Side-chain changes in a minibinder against a DUF1934 protein

The target was a DUF1934 domain-containing protein from Sporolactobacillus. Its site consisted mostly of strands rich in hydrophobic residues and tyrosines, along with loops carrying a phenylalanine and an aspartate.

Target sequence: MKTRNAEIVFTSRMNGHGQSDQEQKTTAVLRGRIGVSGSSLYLSFSDKIADVGPADYTVRISGNEALILRKGALPMRQPLLLGTTMDGTYETAFGLMETKATAEKIETVSDSSGNSGSVHLVYELNMQGQSVGKLTLDYHYMVN

Starting binder, 68 residues: MSARGRKLSRAEIRALARVATRVIIRFFARVIRGPGGPETPAERRERRRAKREAERLYAELMEAERLQ

Modelled complex:
């Protein structure tokens, strides 16, 4: 699969954490890559997790399903399927945490050239049987 | 440790694990959402406080399980 350098503007919100939407909203400008293979769109980008270390993310979206993968610091794997609860994992210093995520939205838009587009994911998340909240993730990418 | 030499019931261990999980969720809140912009000093202080609390609760849970 060929990939292209892209700027990715990532916005996330988490409701149900006991804070307002504005207080739980973050925005990051990421340098990453996008790729297409068959019906799948791939976004990849890196981040440094404070006091832990570097992490590499891969997000795959195809139709009604997606996968969020983080490798390196604090590894995690969360499959998403529209309307279906999917098991995932978050590795922590305190052990492997089991998650369950139920996607409400898995949406993509791309311009005709494929040089820009967006990914919109909305899912409920539980960790070890306790509600984390509803996450809204937006990735807006533009090929350099 | 002397005050905590009592063997906890299974219900008490489950309750301790639930509290520890909530603190872990708070500690990981920013990471659960994914990449973020620069962390403010206030955010860093709260994250580090939550980490210390999680470490304390995890140690308490591990000790309680050892006494089983």
């Amino acid at each position: 699969m060929k990939t292209r350098n892209a700027e990715i503007v990532f916005t996330s919100r988490m409701n149900g954490h006991g804070q307002s939407d504005q207080e739980q909203k973050t925005t990051a400008v990421l340098r990453g890559r996008i790729g297409v293979s068959g019906s799948s769109l791939y976004l990849s980008f890196s981040d440094k997790i404070a006091d832990v270390g570097p992490a590499d993310y891969t997000v795959r979206i195809s139709g009604n399903e997606a996968l969020i993968l983080r490798k390196g610091a604090l590894p995690m794997r969360q499959p998403l399927l529209l309307g279906t609860t999917m098991d995932g994992t978050y590795e922590t210093a305190f052990g492997l945490m089991e998650t369950k995520a139920t996607a409400e939205k898995i949406e993509t838009v791309s311009d005709s050239s494929g040089n820009s587009g967006s990914v919109h994911l909305v899912y409920e998340l539980n960790m070890q049987g306790q509600s984390v909240g509803k996450l809204t993730l937006d990735y807006h990418y533009m090929v350099n | 440790m002397s005050a905590r030499g009592r063997k906890l019931s299974r219900a008490e261990i489950r309750a301790l694990a639930r509290v520890a999980t909530r603190v872990i969720i708070r500690f990981f809140a920013r990471v659960i959402r994914g990449p973020g912009g620069p962390e403010t000093p206030a955010e860093r202080r709260e994250r580090r406080r939550a980490k210390r609390e999680a470490e304390r609760l995890y140690a308490e849970l591990m000790e309680a399980e050892r006494l089983q």

The binder had two helices joined by a loop. Val31, Ile32, Arg33 and Pro35 in that loop lay against the target's strands. Side chains from both helices gathered around target Phe94, while binder Arg47 and Arg48 formed salt bridges with target Asp51. All structures and binding changes here came from computed predictions, and none was measured. Each round was built on the running best and compared with it.

Round 1 made Phe27Leu in the first helix, and predicted binding improved. Both side chains rested against target Phe94, and binder Arg33 gained a hydrogen bond to target Gln24. Leucine may have fitted more easily beside the target's ring than a second aromatic did. Leu27 was carried forward.

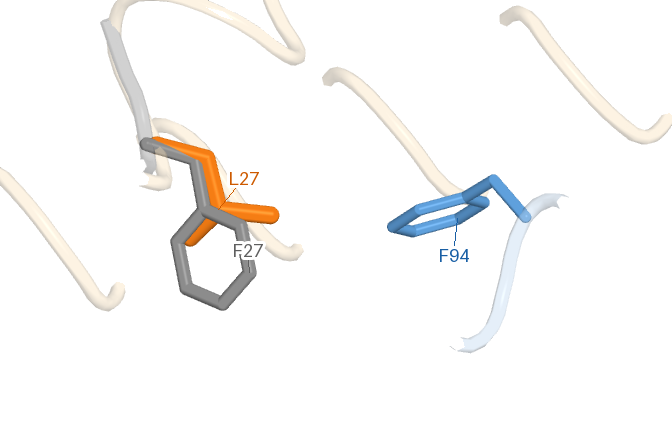
Phe27Leu beside target Phe94, with the old side chain in gray, the new one in orange and the target in blue. Throughout, dashed lines are the polar contacts of just the one model drawn; the text counts only contacts that most of the models share.

Round 2 combined Arg26Asn and Gly36Tyr, which sharply reduced predicted binding. Position 26, in the first helix, had no lasting target contact either way. In the loop, Gly36 had grazed target Thr26 and Asp47, whereas tyrosine leaned on Thr26. The loop may have needed glycine's backbone freedom, though neither mutation was tested alone. Both were dropped.

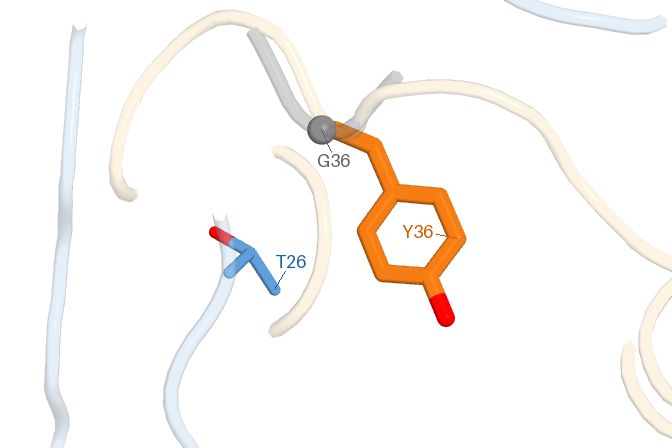
Gly36Tyr with target Thr26.

With Val31Thr and Glu65Leu in round 3, predicted binding was essentially unchanged. Threonine, similar in shape to valine, kept the backbone hydrogen bond to target Arg70 and the contact with target Leu74, but lost the one with Ile49. Position 65, in the second helix, stayed out of the interface. The running best stood.

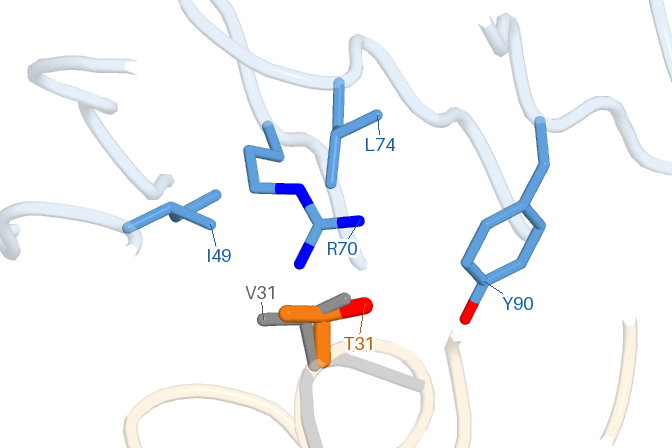
Val31Thr among target Ile49, Arg70, Leu74 and Tyr90.

Round 4 paired Leu27Gln with Val31Thr and left predicted binding about the same. Gln27 only brushed target Phe94. Thr31 kept valine's contacts with target Ile49, Arg70 and Leu74 and added a hydrogen bond to Tyr90. That gain might have offset the looser packing, or both effects were small. Neither mutation was kept.

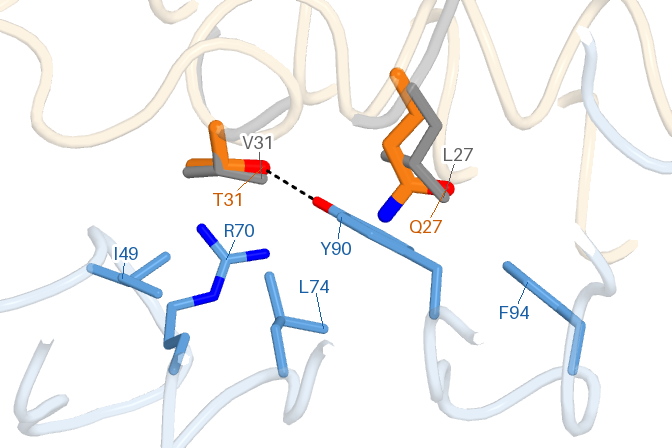
Val31Thr and Leu27Gln with target Ile49, Arg70, Leu74, Tyr90 and Phe94.

Thr21Val and Val31Leu, in round 5, reduced predicted binding and were discarded. Val21 in the first helix met target Gln128 and Gln130 as threonine had. Leu31 held on to target Ile49 and Arg70 but lost Leu74. Since threonine had been tolerated, position 31 may have preferred a compact, beta-branched side chain, although Val21 could have shared the blame.

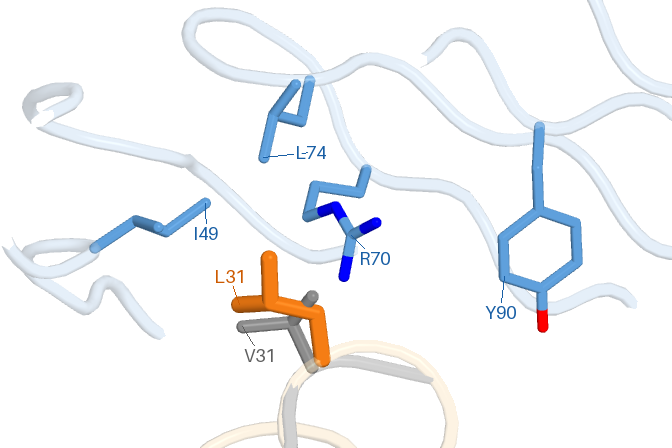
Val31Leu among target Ile49, Arg70, Leu74 and Tyr90.

Round 6 put Arg18Glu and Arg22His in the first helix, with no real change in predicted binding. Position 18 gave up its backbone hydrogen bond to target Gln130, and position 22 exchanged a glancing contact with Gln130 for one with target His17. Neither arginine appeared essential, but the running best kept both.

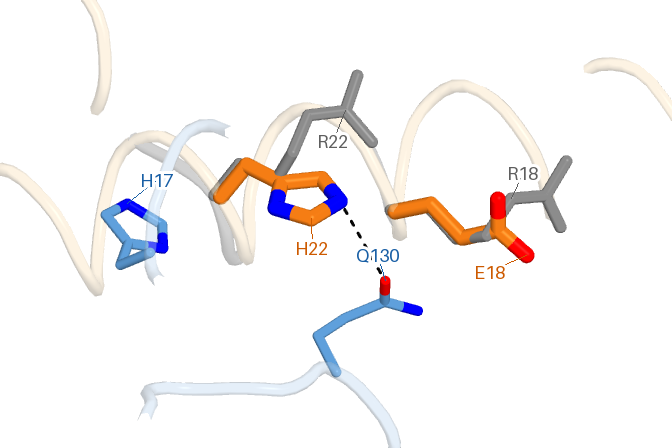
Arg22His and Arg18Glu near target His17 and Gln130.

Round 7 introduced Ala15Glu and Ala20Leu in the same helix, and predicted binding improved. Neither position made a persistent target contact before or after, so the contacts did not explain the result. An effect on the binder's own fold or charge was possible. Both mutations joined the running best.

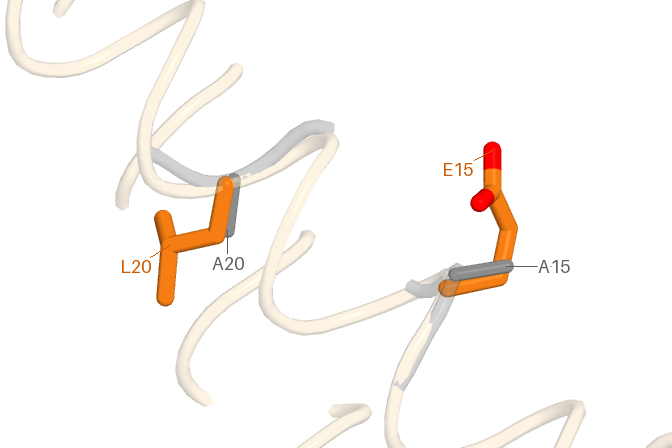
Ala15Glu and Ala20Leu, with no target residue close enough to draw.

In round 8, Pro35Gly reduced predicted binding. This loop proline had nestled among target Phe10, Leu30, Phe45, Asp47 and Tyr57, and glycine only skimmed part of that pocket. Binder Ile32 also lost touch with target Leu135. Proline's ring probably both filled the largely hydrophobic hollow and stiffened the loop. It was retained.

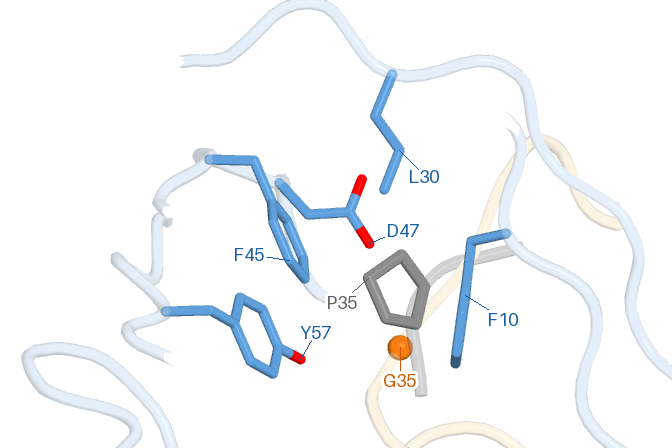
Pro35Gly with target Phe10, Leu30, Phe45, Asp47 and Tyr57.

Round 9 changed the second helix with Arg47Leu and Tyr58Phe, and predicted binding fell. Leucine could not replace the arginine's salt bridge to target Asp51, while Phe58 still lay against target Phe94. Binder loop residues 31 to 33 lost some contacts too. The missing charge pair was a plausible cause, but it was not isolated. Neither mutation went forward.

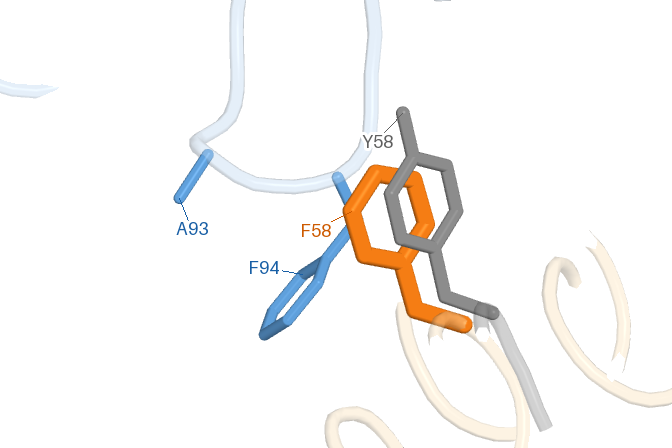
Tyr58Phe beside target Ala93 and Phe94.

After Thr21Ile and Arg44Met in round 10, predicted binding was roughly unchanged, and the running best stood. Ile21 touched target Gln128 and Gln130, as threonine and valine had, suggesting that the hydroxyl was dispensable. Position 44, in the second helix, had no consistent partner in either form.

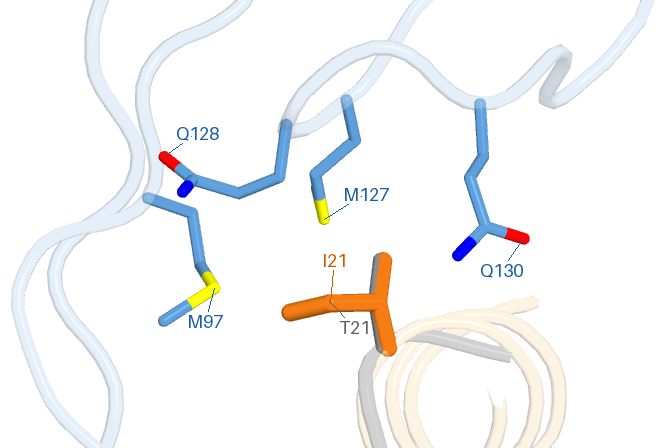
Thr21Ile near target Met97, Met127, Gln128 and Gln130.

Round 11 brought Lys51Met and Ala54Leu to the second helix and reduced predicted binding. Both new side chains pressed against target Phe94, but binder Ile24 and Leu27 lost their contacts with it, and the loop's contacts shifted. The added bulk may have crowded the first helix away from that ring. The pair was set aside.

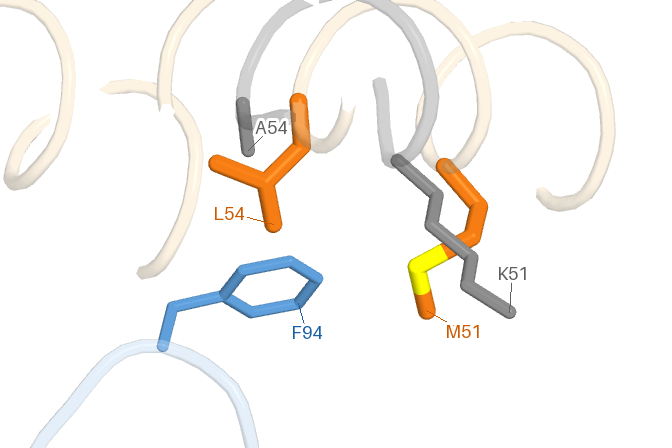
Ala54Leu and Lys51Met around target Phe94.

Arg18Lys and Ile24Met made little difference to predicted binding in round 12. Lysine preserved the backbone hydrogen bond to target Gln130. Methionine kept isoleucine's contacts with target Phe94 and Met97 and also reached Thr92. These like-for-like swaps seemed to do the same jobs, and they were not adopted.

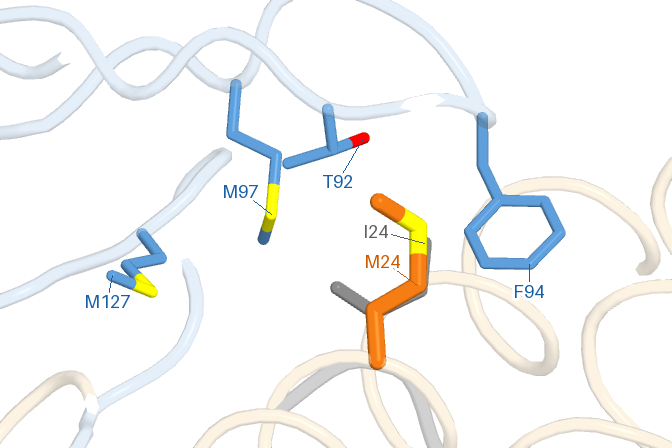
Ile24Met with target Thr92, Phe94, Met97 and Met127.

Round 13 tested Leu27Lys with Arg47Gln, and predicted binding was greatly reduced. Lys27 left target Phe94, Gln47 left target Asp51, and binder Arg48 lost its salt bridge to Asp51 as well. Both variants lacking Arg47 had now fared worse, which pointed to that charge pairing, though replacing a hydrophobic contact with lysine could have added to the loss. Both mutations were rejected.

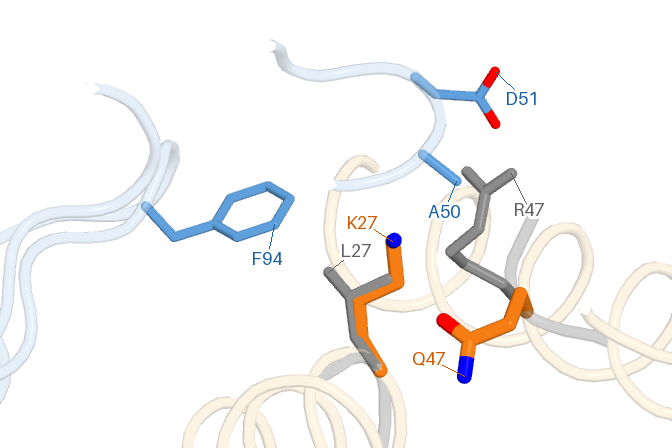
Arg47Gln and Leu27Lys with target Ala50, Asp51 and Phe94.

Round 14 combined Arg33His and Ala54Val, which improved predicted binding. Arg33 had lain by target Ser12, Met14 and Gln24. Histidine occupied a different pocket, among target Met76, Gln78, Tyr90, Tyr123 and Leu125, and hydrogen bonded to Tyr123. A compact polar ring plausibly suited that mix of hydrophobic and polar groups. The binder's backbone also gained hydrogen bonds, from Val31 to target Tyr90 and from Ile32 to target Arg70. Val54 stayed on target Phe94, while binder Ile24 and Leu27 came off it. The loop rearrangement looked important, but the two mutations were not separated, and both were carried forward.

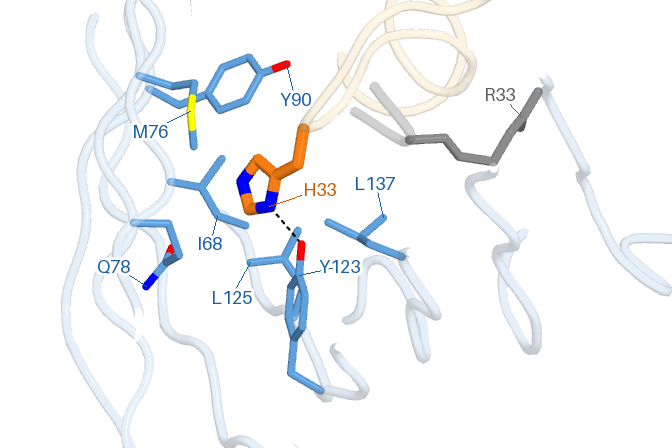
Arg33His, with the old binder laid onto the new pose, among target Ile68, Met76, Gln78, Tyr90, Tyr123, Leu125 and Leu137.

Ile32Tyr and Tyr58Trp followed in round 15, and predicted binding dropped steeply. Ile32 had fitted against target Met14, Tyr90 and Leu135. Tyrosine kept the backbone hydrogen bonds but lay against target Leu125, Met127 and Val132 instead, while Trp58 remained on target Phe94. Either larger side chain may have been a poor fit, and neither was kept.

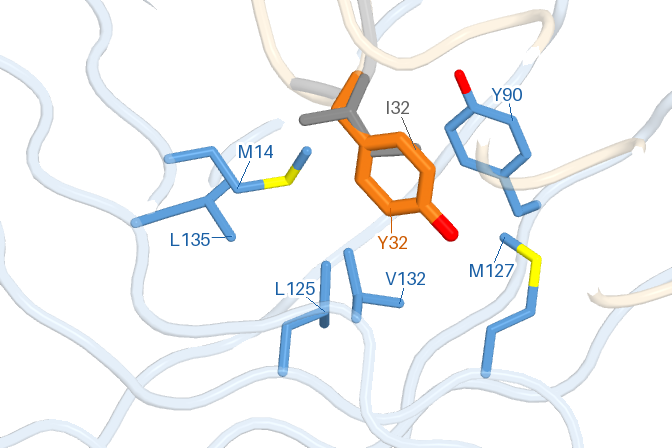
Ile32Tyr among target Met14, Tyr90, Leu125, Met127, Val132 and Leu135.

Round 16 placed Arg30Gln and Gly36Glu in the loop, reducing predicted binding. Position 30 traded packing against target Thr26 for a backbone hydrogen bond to it. Glu36 made hydrogen bonds with target Asp47 and Ala50 and touched Ile49. These added contacts did not account for the loss. Removing glycine may again have strained the loop, or the more negative charge may have been unwelcome near the target's aspartates. The running best stood.

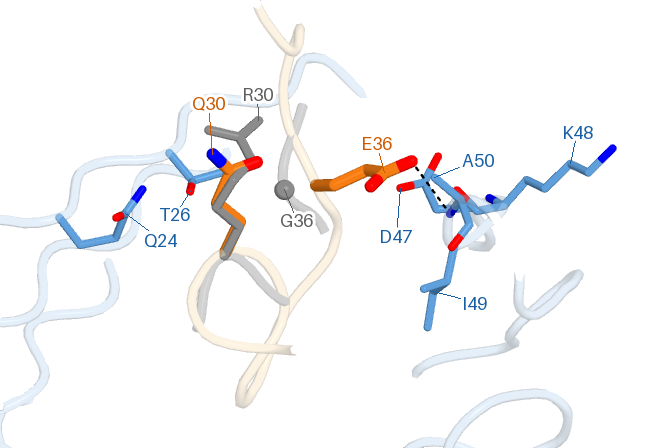
Gly36Glu and Arg30Gln with target Gln24, Thr26, Asp47, Lys48, Ile49 and Ala50.

The best design overall was the round 14 variant, carrying Ala15Glu, Ala20Leu, Phe27Leu, Arg33His and Ala54Val. Its predicted binding was greatly improved over the start, and its interface was modelled with confidence.

Best sequence: MSARGRKLSRAEIRELARVLTRVIIRLFARVIHGPGGPETPAERRERRRAKREVERLYAELMEAERLQ

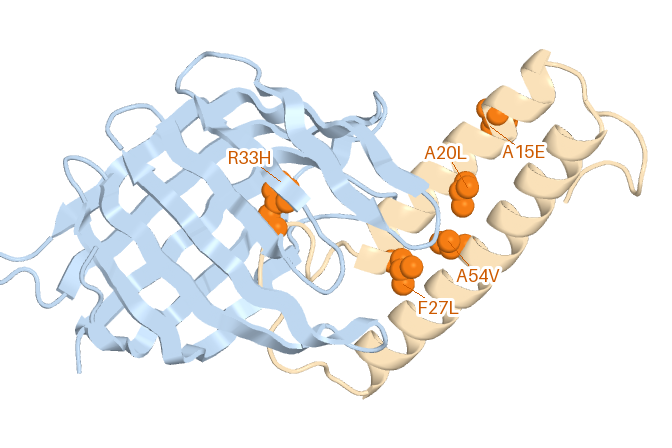
The whole final complex, with the target in pale blue, the binder in pale orange and side chains that differ from the start as orange spheres.

The predictions favored a binder whose loop fitted closely against the target's strands. That meant a small beta-branched residue at 31 and isoleucine at 32, with their backbones bonded to target Arg70 and Tyr90, histidine at 33 by target Tyr123, and proline at 35 in the pocket around target Phe10 and Phe45. On the helices, they favored Arg47 opposite target Asp51, leucine over phenylalanine at 27, and a modest side chain at 54 joining Tyr58 around target Phe94. Hydrophobic binder residues 24, 25 and 28 covered target Met97, Met127 and Leu74, although the last two binder positions were never varied.

The clearest change to avoid was replacing Pro35 with glycine. Paired mutations also argued, less directly, against losing Gly36 or Arg47, replacing Tyr58, putting lysine at 27, or adding bulk at 31, 32 and 54. Extra contacts alone were no assurance of better predicted binding.